# Fitting a nanobody to an actinomycete plasmid activator

This site on the plasmid replication, integration and excision activator from Actinomycetes poses a problem of mixed chemistry. Its strands and loops set hydrophobic side chains among acids, arginines and threonines, so a binder has to cover the greasy patches without leaving their polar neighbours stripped of water and unpartnered.

The binder is a nanobody, and both chains are numbered sequentially, without an antibody scheme. All structures here are predicted, and every verdict on binding is computed from them, not measured.

Target sequence: MPSYAIDSKRQPMTATGIVEPVFEWEETPDGRRRPSETQARNEATGMPLWQVEVLYTQVVFGRRSTATAMVTVDAEEEPKPRDLSPIGFVALRAEVRVNKAGGITEYWNAESVLLPSSSSKPAGAGNPNDKAAA

Starting nanobody: QVQLVESGGGVVQAGGSLRLSCAASGSDIRIRIMAWYRQAPGNVRRLVAAIALSSGNTNYEDSVRGRFTISRDNAENTVSLQMNSLKPEDTAIYYCNVLVRPYGSRTSYQSWGQGTQVTVSS

Co-folded model of the target and the binder:
């Protein structure tokens, strides 16, 4: 399936605070498929896969709309973004698939998350989204 | 399915105030984030304010910060938007939005209210 590189700086995203492990799929005895209890790993890095829920603005046929997505990343530890804060990604990509109804489904992945520093001292012009919550 | 009931819109003079309310209901759902969006004619629907129900964390559009306050009532699954010092630029249809995670689901979805008109006259 085609995969496209996305400039994370030009595609602002907001974390919802939800992060879920990605599980390997299994087939039940009656032939249905379901997630197993085994967390999937990136074969190249060996690290566990996580899905980070985000809100973002998309444009379809010139119309802007708000959408949700799960961004798949691998990381040794569960990412912990603050809900309703800006979130960035290293090497963000979107994979586009045609679903059963003939519509478009997008699968998002990245090498890692970029979180605002929680330990940094104010040094003047801070992260613009740190001020939005006030 | 989640149902949203919006109220509180209307016409007001510049400098005035309005309070919007949105109540969410539905079975077997967990509401995660409640938000207000607005859309002026010919423009995209844009976030105005959001509140995460579990943490109370908020997010505001820059142009409304200090003038608008989002607040929650978790017992009633209700969010309110207090809009003070209204300007003609605030004229728009205001939509309630909820991010919902059904119990037993690993995915969330958004649901939208039908919208309420806010008109600020100069």
């Amino acid at each position: 399936m085609p995969s496209y590189a996305i400039d994370s700086k030009r595609q602002p995203m907001t974390a919802t605070g939800i992060v879920e492990p990605v599980f390997e799929w299994e087939e039940t005895p009656d032939g249905r498929r379901r997630p197993s209890e085994t967390q999937a790993r990136n074969e190249a890095t060996g690290m566990p896969l996580w899905q980070v829920e985000v809100l973002y603005t998309q444009v379809v046929f010139g119309r802007r709309s708000t959408a949700t997505a799960m961004v798949t990343v691998d990381a040794e530890e569960e990412p912990k973004p603050r809900d309703l804060s800006p979130i960035g990604f290293v090497a963000l990509r979107a994979e586009v698939r045609v679903n059963k109804a003939g519509g478009i489904t997008e699968y998002w992945n990245a090498e890692s998350v970029l979180l605002p520093s929680s330990s940094s001292k104010p040094a003047g012009a801070g992260n613009p989204n740190d001020k939005a919550a006030a | 399915q989640v149902q949203l009931v919006e109220s509180g819109g209307g016409v007001v003079q510049a400098g005035g105030s309005l309070r919007l309310s949105c109540a969410a209901s539905g079975s077997d759902i967990r509401i995660r984030i409640m938000a207000w969006y607005r859309q002026a004619p010919g423009n995209v629907r844009r976030l105005v304010a959001a509140i995460a129900l579990s943490s109370g964390n908020t997010n505001y559009e820059d142009s409304v910060r200090g003038r608008f306050t989002i607040s929650r009532d978790n017992a009633e699954n209700t969010v309110s938007l207090q809009m003070n010092s209204l300007k003609p630029e605030d004229t728009a249809i205001y939509y309630c939005n909820v991010l919902v995670r059904p119990y037993g689901s690993r995915t969330s979805y958004q649901s939208w209210g039908q919208g309420t008109q806010v008109t600020v006259s100069s």

Each design is made from, and compared with, the best so far, called the reference.

## 1. Arg32 to Lys and Leu99 to Arg

In the starting binder, Arg32 of CDR1 hydrogen-bonds to the backbone of target Thr16 and leans on Ile18, while Leu99 of CDR3 rests against target Thr16 and Leu55. With both mutations the predicted hold is tighter, and this becomes the reference.

Lys32 keeps only the Ile18 contact, but Arg99 lies against target Ile18, forms a salt bridge with Glu53 and hydrogen-bonds to Thr68. The pose shifts, bringing framework Arg46 and Leu47 onto target Ser65 and Thr66. Arginine's polar contacts are the likely gain, though this pair cannot establish that.

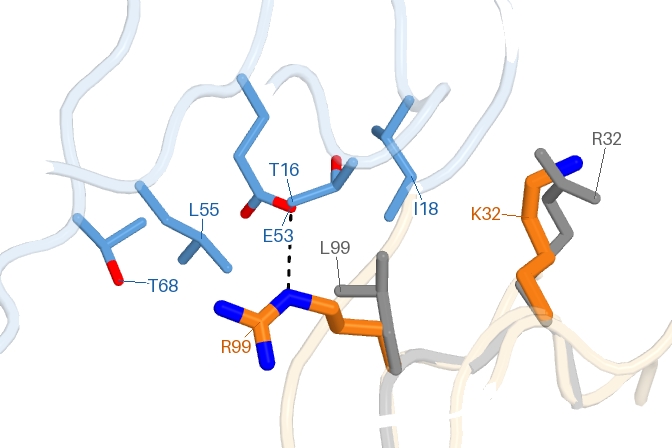
Leu99 to Arg and Arg32 to Lys, with the old binder laid onto the new pose, old side chains gray, new ones orange, and target Thr16, Ile18, Glu53, Leu55 and Thr68 blue. Here and below, any dashes link polar atoms that lie close in one sampled model; some don't hold up in repeat predictions, and the text doesn't count them.

## 2. Arg99 to Lys

Binder Arg99, which engages target Ile18, Glu53 and Thr68, becomes lysine. The modelled grip loosens, and the reference stays.

Lysine retains the packing and the salt bridge but misses Thr68. Binder Lys32 gains a salt bridge to target Asp83, and binder Thr107 leaves target Glu20. Charge alone seems insufficient: arginine's broad guanidinium can serve two partners more readily than a single amine.

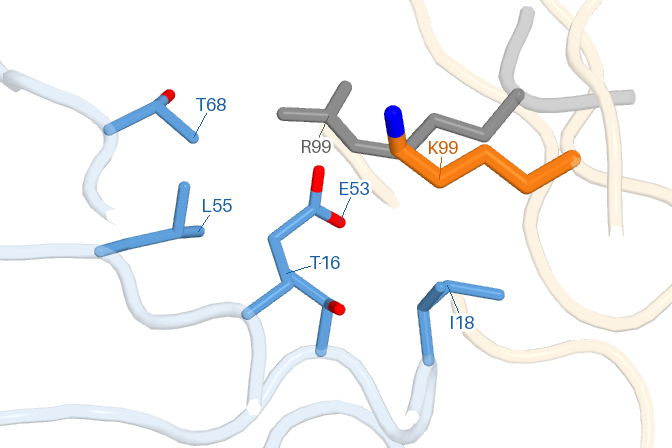
Arg99 to Lys beside target Ile18, Glu53 and Thr68.

## 3. Arg99 to Gln

Glutamine replaces the binder arginine that spans target Glu53 and Thr68. It greatly impairs predicted binding and is dropped.

No reliable pose emerges, so there are no contacts to read. A shorter, neutral amide would presumably lack both the reach and the attraction to the acid.

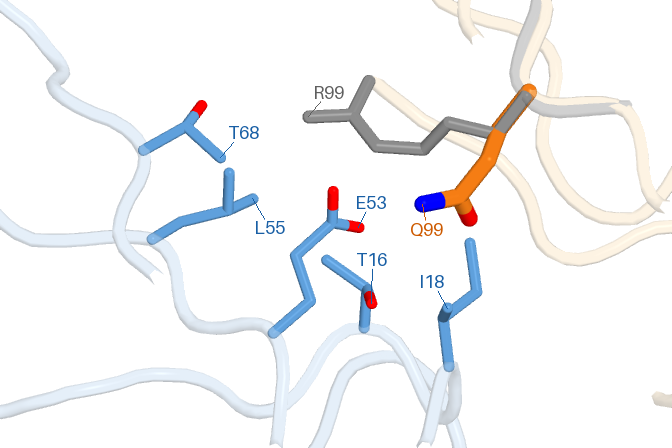
Arg99 to Gln, laid onto the reference pose, near target Ile18, Glu53 and Thr68.

## 4. Arg99 to Phe

Binder Arg99 lies against target Ile18 as well as making polar contacts, and here it becomes phenylalanine. The computed hold is far looser, so arginine stays.

The binder cannot be placed with confidence. A phenyl ring could cover Ile18, but would probably leave target Glu53 and Thr68 poorly partnered.

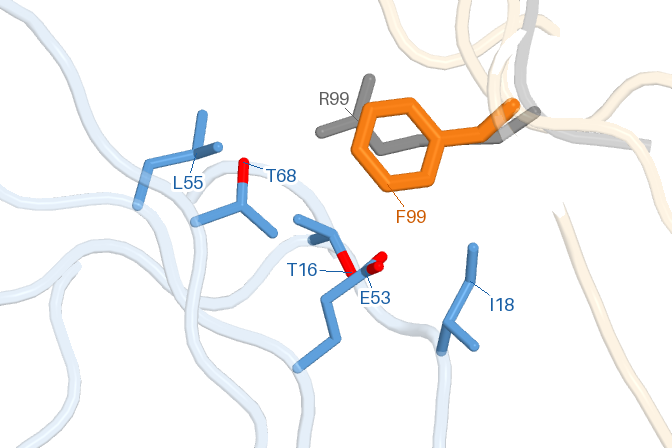
Arg99 to Phe among target Thr16, Ile18, Glu53 and Thr68.

## 5. Ile33 to His and Arg99 to His

Histidines replace binder Ile33, which touches target Thr16 and Leu84, and Arg99, the partner of target Glu53. The predicted grip weakens sharply, and neither is kept.

Without a dependable pose, and with two mutations, the blame cannot be divided. Histidine is more polar than isoleucine and, unlike arginine, mostly neutral, so either could hurt.

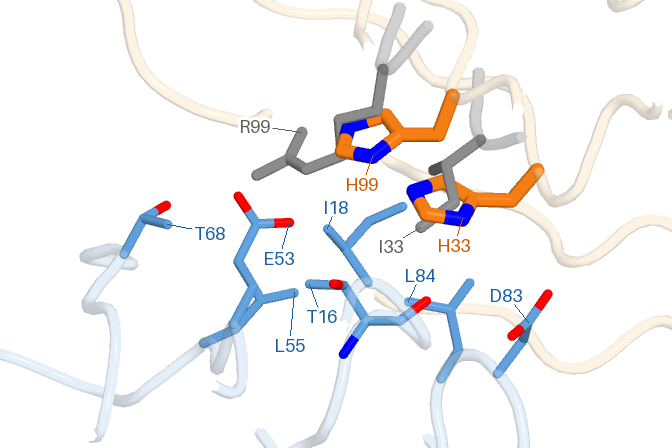
Ile33 to His and Arg99 to His with target Thr16, Glu53, Thr68 and Leu84.

## 6. Ser55 to Asn and Arg99 to Phe

Ser55 in CDR2 hydrogen-bonds to target Asp83, and binder Arg99 pairs with target Glu53. Together the mutations impair modelled binding, leaving the reference unchanged.

In a shifted pose, Asn55 bonds to the Asp83 backbone and Phe99 touches Ile18 and Glu53 without any polar bond. Binder Lys32 pairs with Asp83, but framework Arg46 approaches the like charge of target Arg63. Losing Arg99 probably dominates, although Asn55 appears to soften the loss seen with phenylalanine alone.

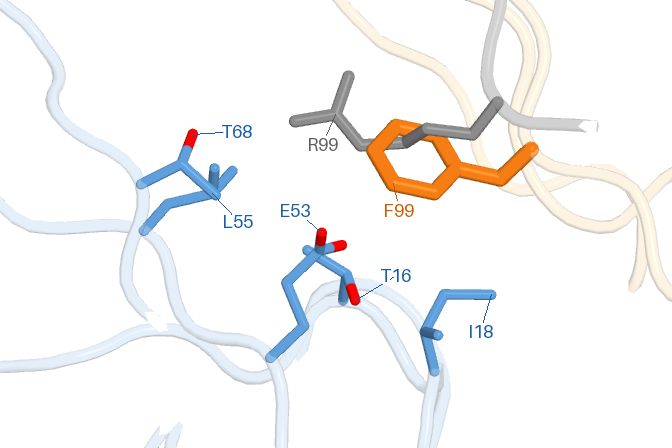
Arg99 to Phe near target Ile18, Glu53 and Thr68.

## 7. Ile33 to Pro and Ala52 to Met

Binder Ile33 and Ala52 both touch target Leu84, with Ile33 also on Thr16 and Ala52 on Asp83. With proline and methionine there, the expected hold is much looser, and the design is set aside.

No convincing pose is found. Proline may distort CDR1, or methionine may overfill a space in CDR2 that suits a methyl group.

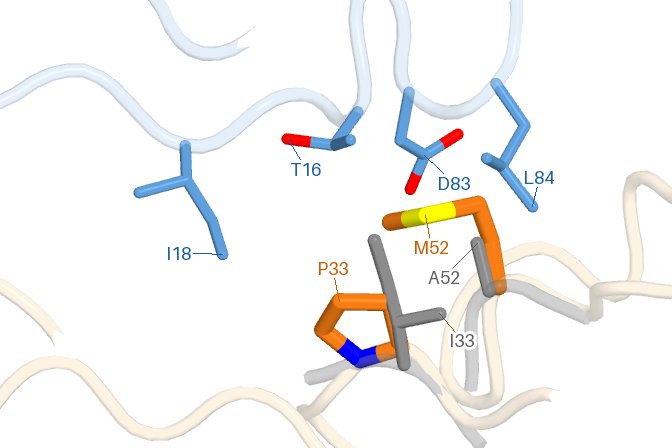
Ile33 to Pro and Ala52 to Met, laid onto the reference pose, near target Thr16, Asp83 and Leu84.

## 8. Thr58 to His and Arg99 to Tyr

The binder changes at Thr58, which only grazes target Leu84, and at Arg99, which links target Glu53 and Thr68. Its predicted grip is greatly loosened, so the reference stands.

His58 merely brushes Leu84 and the target's tail. Tyr99 covers Ile18 and even hydrogen-bonds to Glu53, but the salt bridge and the Thr68 bond are gone, as is binder Thr107's contact with target Glu20. A neutral donor appears to be no substitute for arginine.

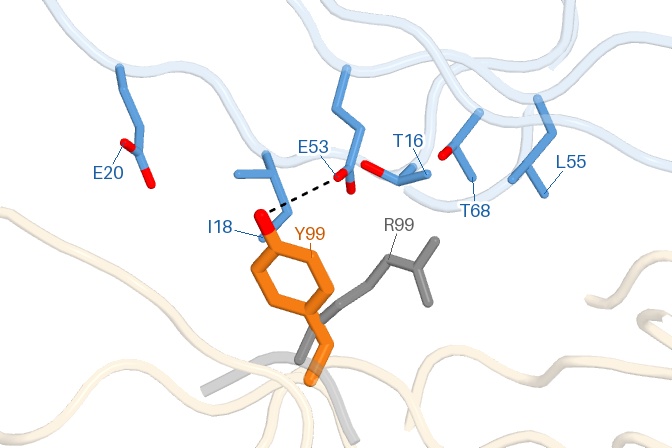
Arg99 to Tyr with target Ile18, Glu20, Glu53 and Thr68.

## 9. Arg99 to Ile

Isoleucine takes the place of binder Arg99 opposite target Ile18, Glu53 and Thr68. This severely impairs computed binding and is not carried forward.

Ile99 makes only glancing contacts, and binder Thr107 again leaves target Glu20. The branched side chain seems too short to pack well here, and it offers no polar group.

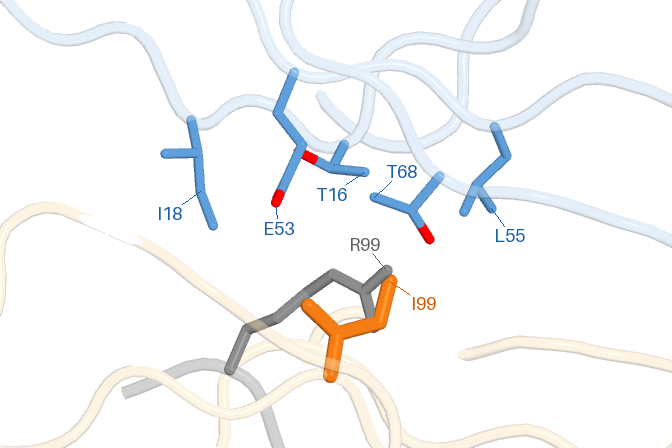
Arg99 to Ile facing target Thr16, Glu53, Leu55 and Thr68.

## 10. Gly56 to Phe and Thr107 to Asn

Binder Gly56 has no persistent target contact, while Thr107 in CDR3 rests on target Glu20. After both mutations the predicted hold is far weaker, and the reference is retained.

Phe56 finds no steady partner, Asn107 scarcely reaches Glu20, and binder Lys32 gains a salt bridge to target Asp83. These contacts do not explain so large a loss; perhaps CDR2 needs glycine's backbone freedom.

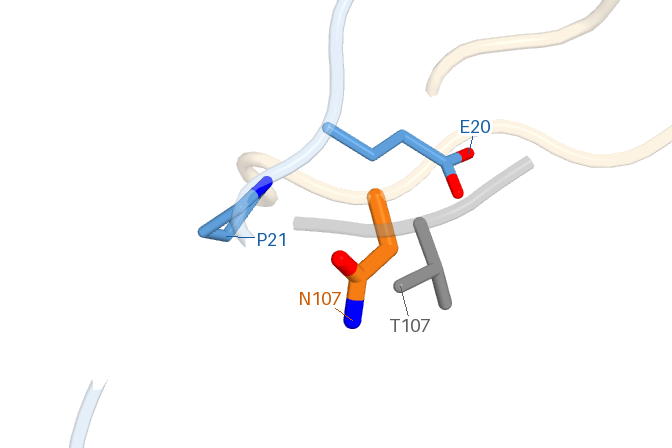
Thr107 to Asn beside target Glu20 and Pro21.

## 11. Arg30 to Ser and Arg99 to Leu

Binder Arg30, with no lasting target contact, becomes serine, and Arg99, bonded to target Glu53 and Thr68, reverts to leucine. The modelled grip slackens, and both are discarded.

Leu99 returns to target Thr16 and Leu55, and the pose shifts, lifting framework Arg46 and Leu47 off target Ser65 and Thr66. Since Lys32 is still present, this reversal points to Arg99 as the likely source of the gain in design 1.

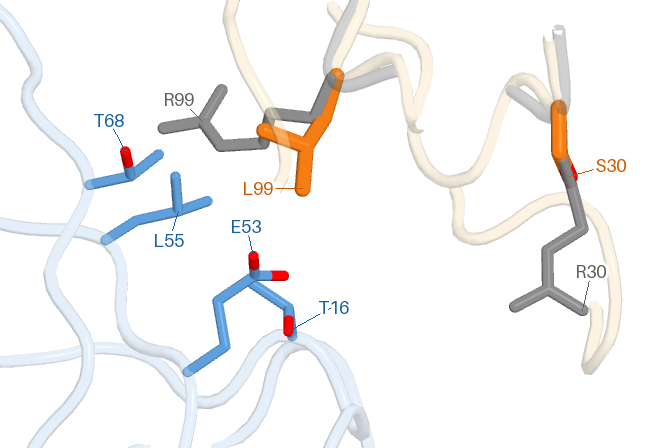
Arg99 to Leu and Arg30 to Ser, with the old binder laid onto the new pose, near target Thr16, Glu53, Leu55 and Thr68.

## 12. Ser108 to Tyr

Ser108 in CDR3 touches target Ile18 and hydrogen-bonds to Glu20 through both its backbone and its hydroxyl. Tyrosine here improves predicted binding, giving a new reference.

Tyr108 gives up the side-chain bond, keeps the backbone one and lies against both Ile18 and Glu20. Binder Lys32 also settles against target Gly17. The ring's broader packing plausibly outweighs the lost bond.

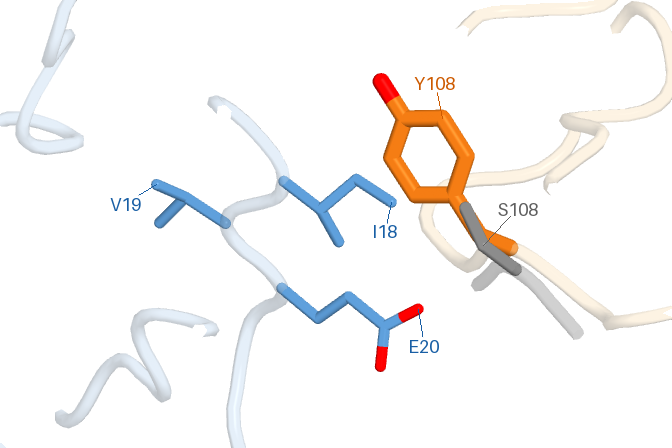
Ser108 to Tyr alongside target Ile18, Val19 and Glu20.

## 13. Ile33 to Ala and Tyr108 to Asn

Binder Ile33 now sits against target Leu84, and Tyr108 against target Ile18 and Glu20. With both made smaller, the computed hold is much looser, so the reference stays.

The pose is too uncertain to interpret. Lost cover over Leu84 and Ile18 is a reasonable guess, but the two effects cannot be separated.

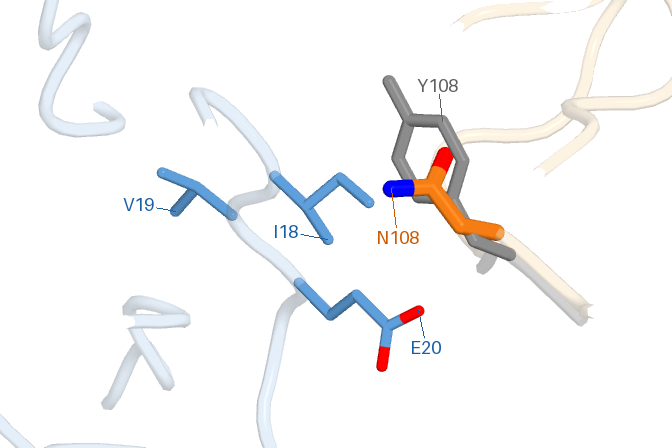
Tyr108 to Asn, laid onto the reference pose, by target Ile18, Val19 and Glu20.

## 14. Arg30 to Asp and Ser55 to Asp

Aspartates replace binder Arg30, which has no steady partner, and Ser55, which by now only skims target Asp83. The predicted grip tightens, and both enter the reference.

Asp55 forms a salt bridge with target Arg82, while Asp30 remains unengaged. The pose shifts: framework Gly42 bonds through its backbone to target Arg63, and Val44 meets target Ser65. In exchange, binder Tyr108 loses its packing against Glu20, and target Arg64 loses its salt bridge to binder Asp62 and lies near binder Arg46. The Arg82 pairing is the likeliest benefit, though a contribution from Asp30 cannot be excluded.

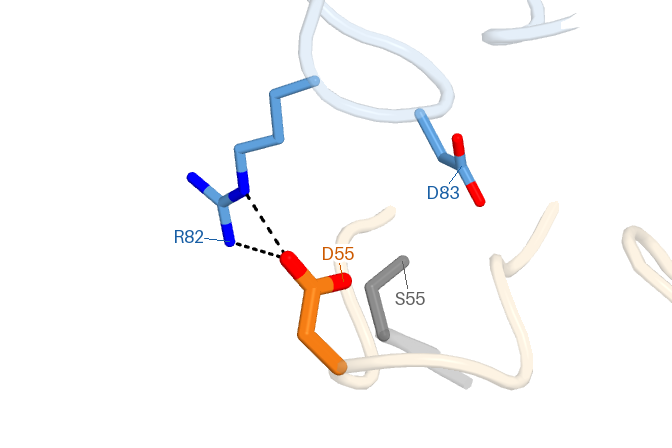
Ser55 to Asp next to target Arg82 and Asp83.

## 15. Lys32 to Arg

Binder Lys32 lies along target Gly17 and Ile18 and pairs with Asp83. Restoring arginine has essentially no effect on predicted binding, so lysine stays.

Arg32 preserves the Ile18 contact and the salt bridge, and hydrogen-bonds to the Gly17 backbone. Either long, positive side chain apparently serves.

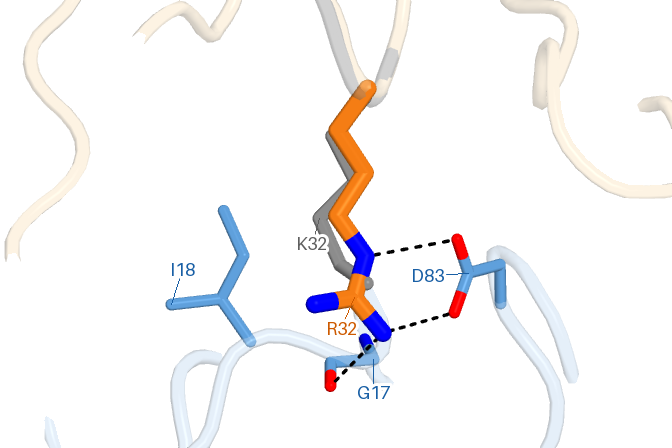
Lys32 to Arg, with the old binder laid onto the new pose, near target Gly17, Ile18 and Asp83.

## What this target wants

The best binder is design 14, predicted to bind far better than the start, with a confidently modelled interface. It carries Arg30 to Asp, Arg32 to Lys, Ser55 to Asp, Leu99 to Arg and Ser108 to Tyr.

Final nanobody: QVQLVESGGGVVQAGGSLRLSCAASGSDIDIKIMAWYRQAPGNVRRLVAAIALSDGNTNYEDSVRGRFTISRDNAENTVSLQMNSLKPEDTAIYYCNVRVRPYGSRTYYQSWGQGTQVTVSS

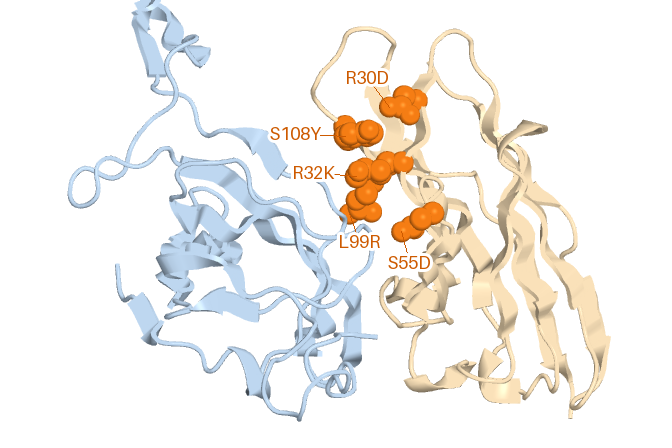
The final complex, with the target pale blue, the binder pale orange and side chains that differ from the start as orange spheres.

Most clearly, the predictions favor arginine at binder position 99, where it covers target Ile18 while bonding to Glu53 and Thr68. Around that same isoleucine they favor tyrosine at binder position 108 and accept lysine or arginine at 32, which also pairs with target Asp83.

At the target's Arg82 to Leu84 loop, the evidence comes from paired mutations and is less certain. It favors an acid at binder position 55 for Arg82, with hydrophobic Ile33 and small Ala52 against Leu84. Framework residues 37, 42 to 44, 46 and 47 complete the interface along target Arg63 to Thr66.

The predictions argue against every replacement tried for Arg99, even lysine. More tentatively, they disfavor histidine, proline or alanine at binder position 33, bulk at 52 or 56, and asparagine at 107 or 108.